The starting design is a nanobody that sits against bacterial Immunity protein 53 using all three of its binding loops, CDR1, CDR2 and CDR3.

Starting nanobody: QVQLVESGGGLVQAGGSLRLSCAASGSSFVGLAMGWYRQAPGKQRELVAAISVQEGTKYADSVKGRFTISRGNAKNTVYLQMNSLSVEDTAVYYCAAAGLSGVVDLADESSYDYWGQGTQVTVSS

Target: MSLIKKIQNWYVNQCDGGWEHEFGITIESLDNPGWKVVIPLERTSCEKKEFNIVDIERSENDWIRCEVRDLKFYGYGGSENLEEIMSIFINYAYIE

A model of the two together, with the target as the first chain:
């Protein structure tokens, strides 16, 4: 199953008639350039899951920082790192 | 270019212990998963243990309670502590890693993009 389908399935599994009206997933570009991904975890399967901070710097345009705080997943990265941010989230959400 | 280098294999008596190590080249490599597979002569390669970047683990039933997988602080190294070894543990042990892209199932061999050359573990009775 592709990464995009896994993200979609995770989102669908959180929808209960209320959650999807209160919360939203955002993916936006940064002017550095780069990416910011915010995924709400409140009242999801991930609400009580611990997350070990991922902080990787390979070069000026190739870096990743992911953390969970205030019941949200925050993923940041360089211009080529969007897929890696989403992969880190999906593997966190599905792998124990 | 990522290369995995195993160490720690060798000959050990039944009931003994060995510790395998695997390091990925480059200090900034971090895998979504790292793990160990093994292949005995005439058998298919099988999962031994795997660990995710979030430190979730998966073990083969045959090694549970005897083997422990862990990751180093830099997350580019994986260790396998093997206790209470028996003759059935004799095999070539391969380090495997999945990069930071894609979807990883710890037990699915196709999730692992990088493989070491293997280290021999021989358990004598």
């Amino acid at each position: 199953m592709s990464l995009i389908k896994k993200i979609q399935n995770w989102y669908v599994n959180q929808c209960d008639g209320g959650w999807e009206h209160e919360f939203g997933i955002t993916i936006e570009s940064l002017d550095n350039p780069g990416w910011k991904v915010v995924i709400p975890l409140e009242r999801t399967s991930c609400e009580k899951k611990e997350f070990n901070i991922v902080d990787i710097e390979r070069s000026e345009n190739d870096w990743i920082r992911c953390e969970v705080r205030d019941l949200k997943f925050y993923g940041y990265g360089g211009s080529e790192n969007l897929e890696e941010i989403m992969s880190i989230f999906i593997n966190y959400a599905y792998i124990e | 270019q990522v290369q995995l280098v195993e160490s720690g294999g060798g000959l050990v008596q039944a009931g003994g212990s060995l510790r395998l190590s695997c390091a990925a080249s480059g200090s900034s490599f971090v895998g979504l998963a790292m793990g160990w597979y093994r292949q005995a002569p005439g058998k298919q390669r099988e999962l031994v243990a795997a660990i995710s970047v979030q430190e979730g683990t998966k073990y083969a039933d045959s090694v549970k309670g005897r083997f422990t997988i862990s990751r180093g602080n830099a997350k580019n190294t994986v260790y396998l502590q093997m206790n209470s070894l028996s003759v059935e543990d004799t095999a070539v042990y391969y380090c495997a890693a999945a990069g930071l892209s894609g979807v990883v199932d710890l037990a699915d061999e196709s999730s692992y993009d990088y493989w070491g050359q293997g280290t021999q573990v021989t358990v004598s009775s």

Numbering runs sequentially along each chain, and residues belong to the nanobody unless marked as the target's. In CDR1, V30 rests on target strand residue I56, and L32 on target helix residues S87 and I88. In CDR2, Q54 lies against target loop residues F51 and N52, hydrogen bonding to the latter, while S52 meets target I95. In CDR3, L100 touches target E84, and L106 also reaches target I95.

All structures and binding effects here are a computational model's estimates, not measurements. Each mutant is built from and compared with the reference, the best design up to that point.

Q: F29 in CDR1 has no steady contact, and G56 in CDR2 grazes target E96. If we make F29Y and G56V, do we lose affinity?

A: No, we are predicted to gain it, and this mutant becomes the reference. V56 rests against I95 and E96 at the target's C-terminus, while Y29 only brushes target R58. Valine's added nonpolar surface is a plausible reason, though neither substitution is tested alone.

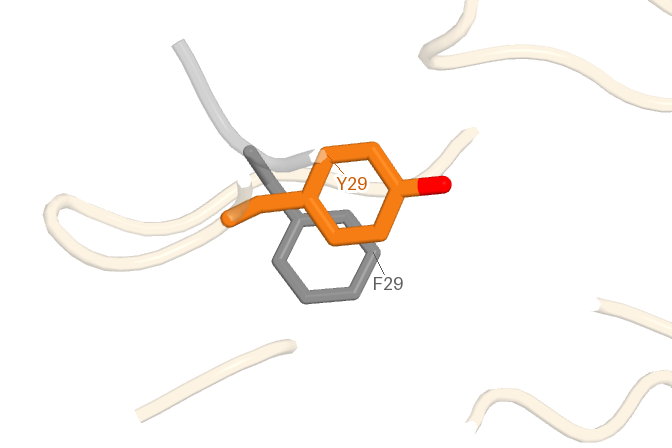
F29Y is shown with the old binder overlaid on the new pose, the old side chain gray and the new one orange; target residues, blue in other close-ups, are too distant to draw. These views use one predicted model apiece and draw its polar contacts as dashes; the description keeps to bonds found in a majority of the models.

Q: L100 touches target E83 and E84 and hydrogen bonds through its backbone to target S87, while V103 touches target I95. What verdict describes the binding consequence of L100Y with V103N?

A: Decline, by prediction. Y100 keeps only target E83, and N103 skims target N91 and I95. Q54 loses its backbone hydrogen bond to target N52, although V30 gains one to target E84. The original aliphatic side chains probably fit these surfaces more snugly.

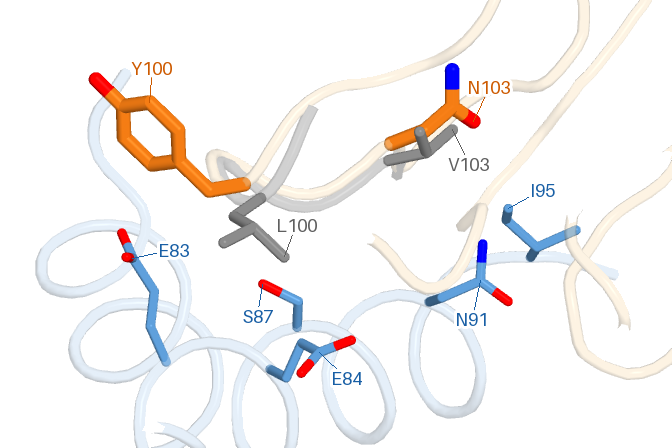
L100Y and V103N appear with target E83, E84, S87, N91 and I95.

Q: V30 touches target E84, the G102 backbone hydrogen bonds to target K6, and L106 touches target I95. Can I order V30I, G102F and L106K without worrying about losing binding?

A: No, predicted binding drops sharply. The model finds no reliable placement for the nanobody, so contacts cannot tell us which substitution is responsible.

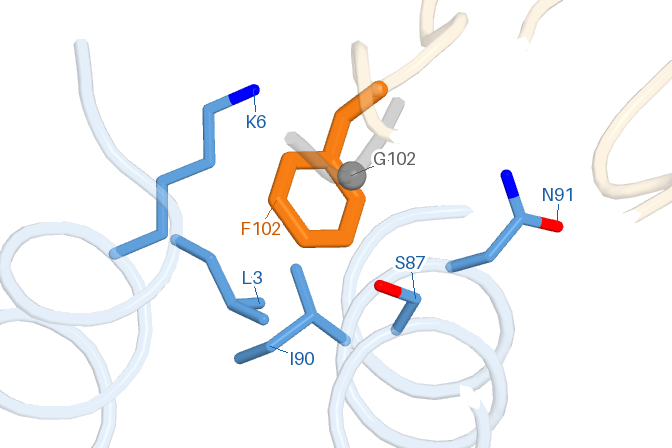
G102F is shown among target L3, K6, S87, I90 and N91.

Q: Y29 brushes target R58, and the backbones of S101 and G102 hydrogen bond to target K6. If we make Y29L, S101N and G102R, do we lose affinity?

A: Yes, predicted affinity falls steeply, and the binding position becomes uncertain. Arginine beside the target's lysine might cause repulsion or constrain the loop, but that is conjecture.

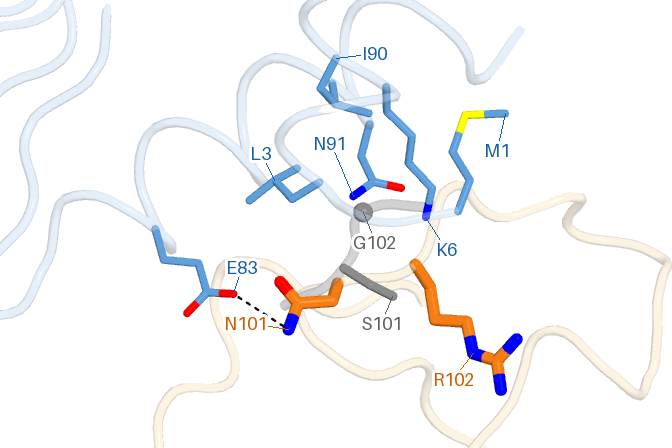
S101N and G102R appear with target M1, L3, K6, E83, I90 and N91.

Q: Q54 engages target F51 and N52, G102 bonds to target K6, and V103 meets target I95. What do Q54T, G102S and V103W do to binding?

A: Decline, and the predicted drop is large. No dependable complex emerges. Separate contact patches change together, leaving the cause unresolved.

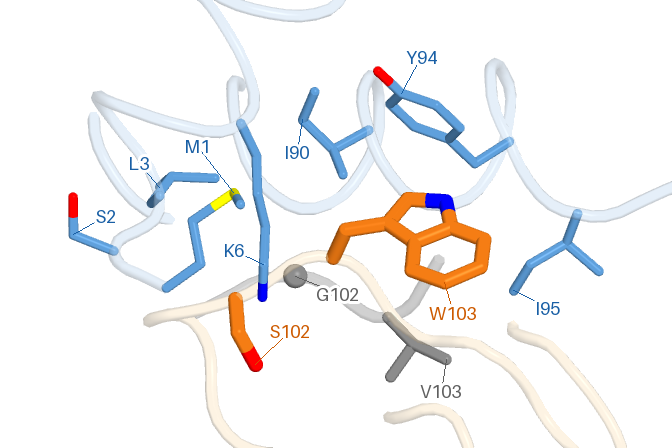
V103W and G102S are overlaid on the reference pose near target K6, I90, Y94 and I95.

Q: V30 lies against target E84, while V103 and L106 share target I95. Is it safe for binding to order V30S, V103L and L106Y?

A: No, binding is expected to be much weaker, with no trustworthy pose. Leucine and tyrosine both offer nonpolar surface, so shape may matter around target I95, although V30S could equally be responsible.

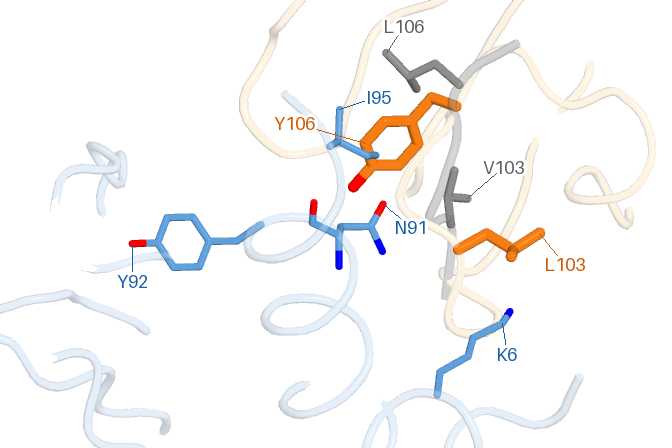
V103L and L106Y are overlaid on the reference pose with target K6, N91, Y92 and I95.

Q: L32 lightly touches target S87 and N91, and the G102 backbone bonds to target K6. Do L32D and G102W cost affinity?

A: Yes, modelled affinity falls. D32 contacts target N91, W102 lies on target K6 and Y94, and framework residue K75 reaches target I56. However, the backbone hydrogen bonds from positions 100, 101 and 102 disappear, as does V104's contact with target K6. The new packing apparently cannot replace CDR3's lost bonds.

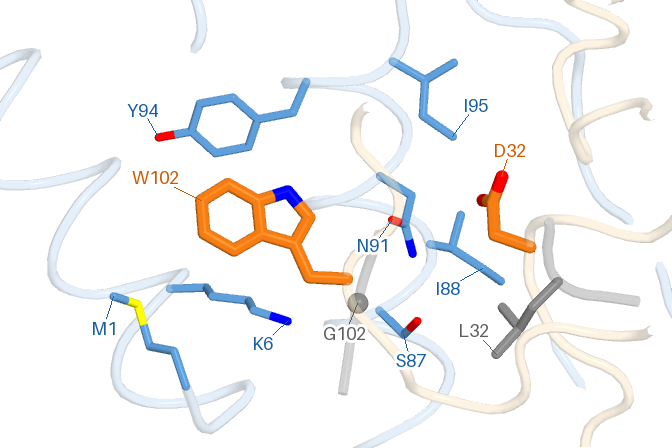
G102W and L32D appear with target K6, S87, I88, N91 and Y94.

Q: V30 meets target E84, V56 target I95 and E96, and L106 target I95. Which word sums up binding after V30F, V56H and L106K?

A: Decline, a severe one in the prediction. The docking is too uncertain to interpret, though histidine and lysine may be poor partners for the target's nonpolar I95.

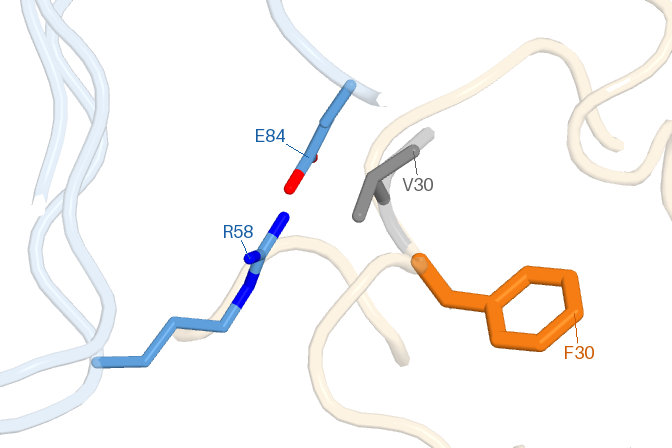
V30F is shown with target R58 and E84.

Q: L100 sits at target E83, E84 and S87, and L106 at target I95. Can I order L100K with L106Y and expect to keep binding?

A: No, computed binding drops heavily, and no convincing pose remains. Lysine might seem a natural partner for the target's glutamates, but any attraction fails to rescue this pair.

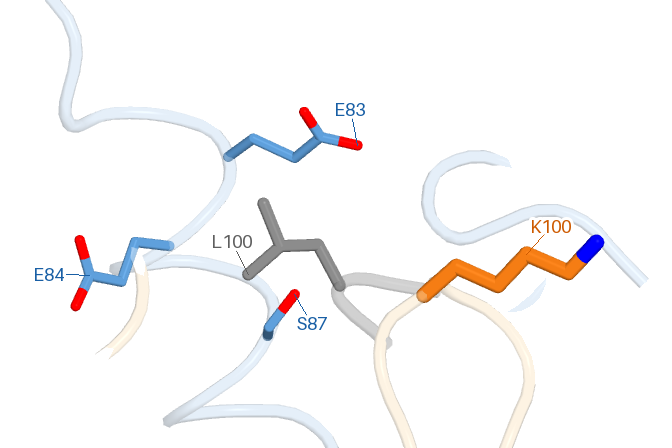
L100K is overlaid on the reference pose beside target E83, E84 and S87.

Q: Q54 touches target F51 and hydrogen bonds with target N52, while V103 rests on target I95. If we make Q54S and V103M, do we lose affinity?

A: Yes, a large loss is predicted, without a settled binding position. Serine may be too short to reach the target backbone as glutamine does, but methionine's effect cannot be separated out.

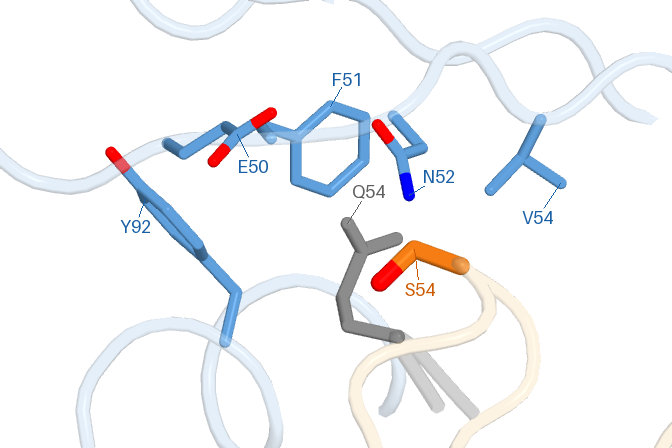
Q54S appears with target E50, F51, N52, V54 and Y92.

Q: The S101 backbone bonds to target K6, and V103 and L106 contact target I95. What is the verdict on S101T, V103Y and L106G?

A: Decline, by a wide predicted margin. The model cannot place this mutant reliably. Enlarging one partner of target I95 while removing another's side chain could spoil the fit.

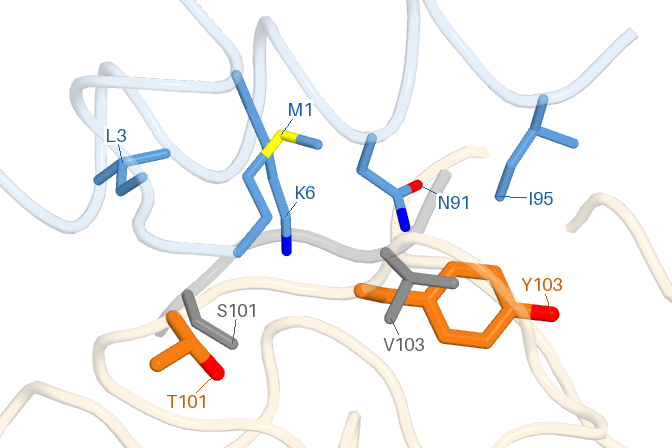
S101T and V103Y are shown with target M1, L3, K6, N91 and I95.

Q: L32 skims target S87 and N91, V104 touches target K6 and Y94, and L106 meets target I95. Can I order L32I, V104L and L106D without risking binding?

A: No, expect far weaker binding, with no credible pose. Aspartate beside a nonpolar patch is a chemical suspect, although the two milder substitutions may contribute.

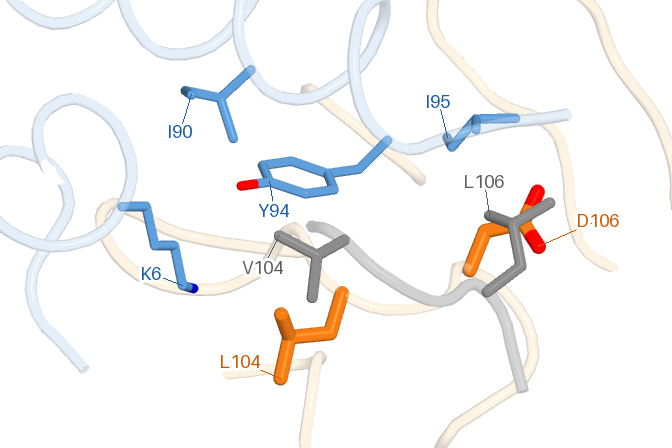
V104L and L106D appear with target K6, I90, Y94 and I95.

Q: S101 bonds through its backbone to target K6, and V104 lies against target K6 and Y94. If we make S101V and V104Y, do we lose affinity?

A: No, predicted affinity is about the same, and the reference stays. V101 keeps the backbone bond, and Y104 additionally reaches target M1 and I90. S28 and G31 gain backbone bonds to target R58 and N91 respectively, and V30 touches target I56, while L100 loses its bond to target S87. Extra contacts need not bring a better prediction.

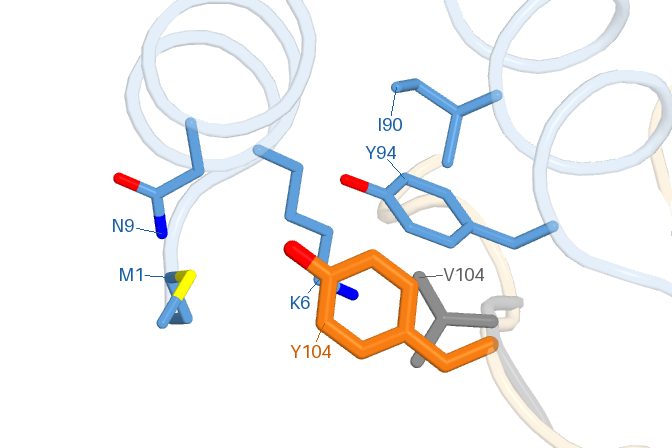
V104Y is shown among target M1, K6, N9, I90 and Y94.

Q: V30 touches target E84, its CDR1 neighbor G31 has no steady contact, and the S101 backbone bonds to target K6. What verdict describes binding after V30I, G31L and S101G?

A: Improvement, predicted to be large, and this mutant becomes the reference. I30 lies against target E84 and I88, with a backbone hydrogen bond to the former. The G101 backbone bonds to target K6 and S87, taking over the latter from L100. S28 and L32 gain backbone bonds to target R58 and N91 respectively, while L31 has no steady partner. Isoleucine's extra carbon and glycine's flexibility may seat both loops better, but no substitution can be credited alone.

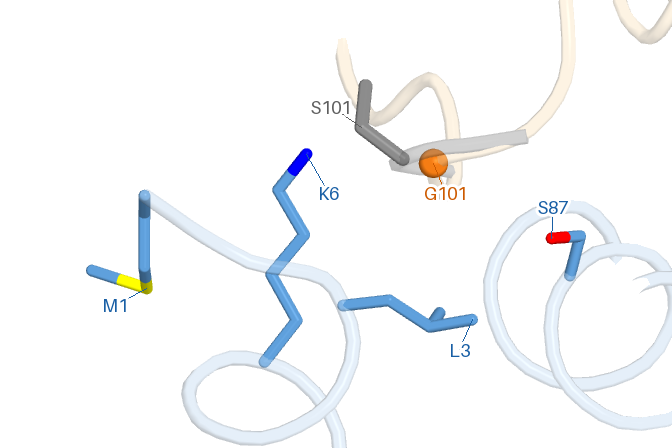
S101G appears with target M1, L3, K6 and S87.

Q: V53 in CDR2 touches target N91, G102 bonds to target K6, and L106 rests on target I95. Can I order V53I, G102S and L106E without worrying about binding?

A: No, modelled binding drops greatly. I53 only grazes target V54 and N91, while E106 still meets target I95. S102 touches target K6 and bonds to the backbone of target M1, but positions 101 and 102 both lose their bonds to that lysine. Despite some gains elsewhere, L32 loses its bond to target N91 and S52 leaves target I95. A disturbed CDR3 backbone and a charge against nonpolar surface are both plausible costs.

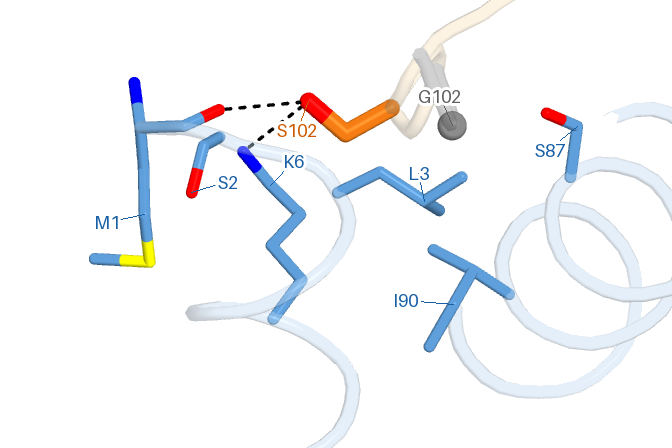
G102S is shown with target M1, S2, L3, K6, S87 and I90.

Q: I30 contacts target E84 and I88, V56 touches target I95, and G101 bonds to target K6 and S87. If we restore the starting residues with I30V, V56G and G101S, do we lose affinity?

A: Yes, predicted affinity falls a long way. V30 keeps isoleucine's contacts and adds target I56, but G56 has no steady contact and S101 bonds only to target K6. L32 and L100 gain some packing, yet L32 loses its bond to target N91. This points tentatively to positions 56 and 101, and retaining L31 does not prevent the drop.

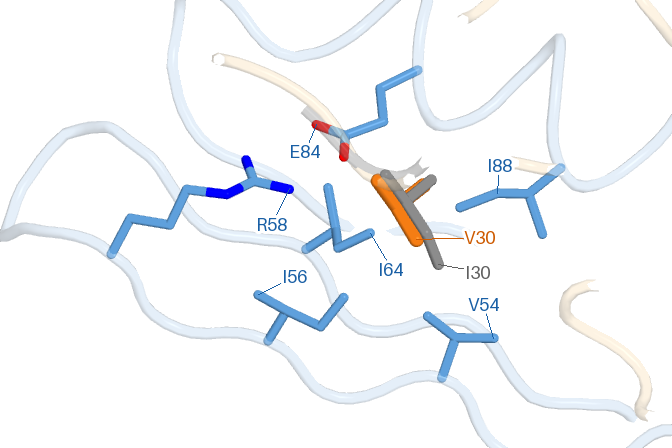
I30V appears among target V54, I56, R58, I64, E84 and I88.

Q: S52 touches target I95, V53 target N91, and V104 target K6 and Y94. How does binding respond to S52L, V53T and V104F?

A: Decline, computed to be steep, with no reliable pose. An aromatic ring at 104 is tolerated in the earlier V104Y mutant, so the CDR2 substitutions look more suspect, though the backgrounds differ.

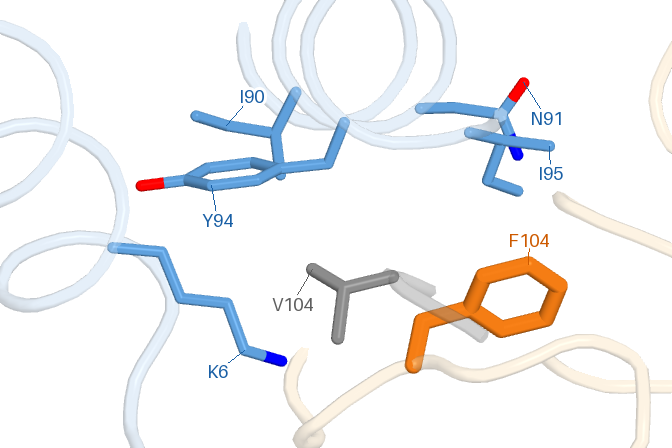
V104F is overlaid on the reference pose with target K6, I90, N91, Y94 and I95.

Q: L32 touches target S87 and bonds to target N91, S52 meets target I95, and G101 bonds to target K6 and S87. Can I order L32G, S52T and G101S and count on keeping binding?

A: No, binding is predicted to weaken greatly. T52 keeps target I95, but G32 merely brushes target N91. S101 loses the bond to target S87, which L100 now touches and bonds to. Both mutants that restore S101 also lose position 32's backbone bond, suggesting that CDR3 influences how CDR1 sits.

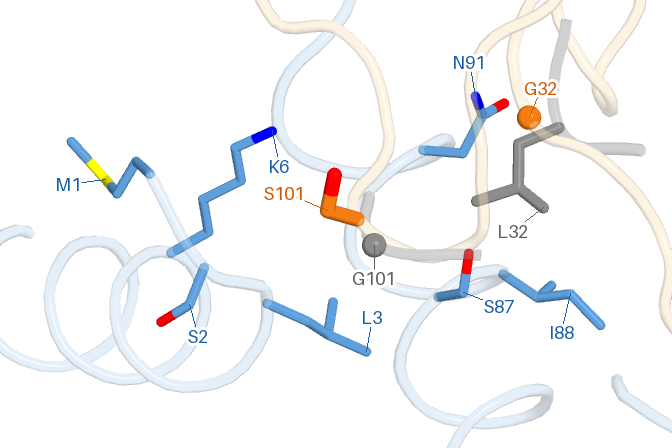
G101S and L32G appear with target L3, K6, S87, I88 and N91.

The best design overall carries F29Y, V30I, G31L, G56V and S101G. It is predicted to bind far better than the start, with a confidently modelled interface.

Final nanobody: QVQLVESGGGLVQAGGSLRLSCAASGSSYILLAMGWYRQAPGKQRELVAAISVQEVTKYADSVKGRFTISRGNAKNTVYLQMNSLSVEDTAVYYCAAAGLGGVVDLADESSYDYWGQGTQVTVSS

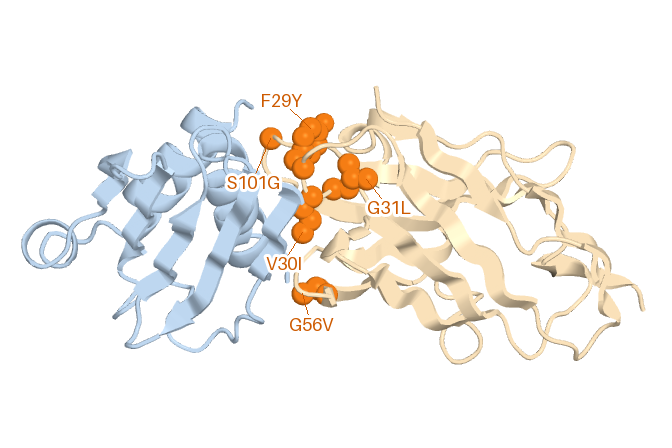
The final complex shows the target in pale blue and the nanobody in pale orange, with side chains that differ from the start as orange spheres.

The predictions favor a binder that combines backbone hydrogen bonds with moderately sized nonpolar side chains. Glycines at 101 and 102 present their backbone to target K6, with G101 also reaching target S87. Aliphatic I30, L32, V53 and L100 line the target helix from E83 to N91, joined by aromatic Y29. V56, V103, L106 and the small S52 gather around target I95, and the long, polar Q54 reaches the backbone of target N52. Position 104, beside target K6 and Y94, accepts valine or, at least alongside S101V, tyrosine.

The predictions disfavor adding a side chain at 102, shortening Q54, or replacing L32, L100, V103 or L106, whether with charged, aromatic or similar residues. Because every mutant combines substitutions, these preferences are inferred from recurring patterns, and the effect of each position alone remains uncertain.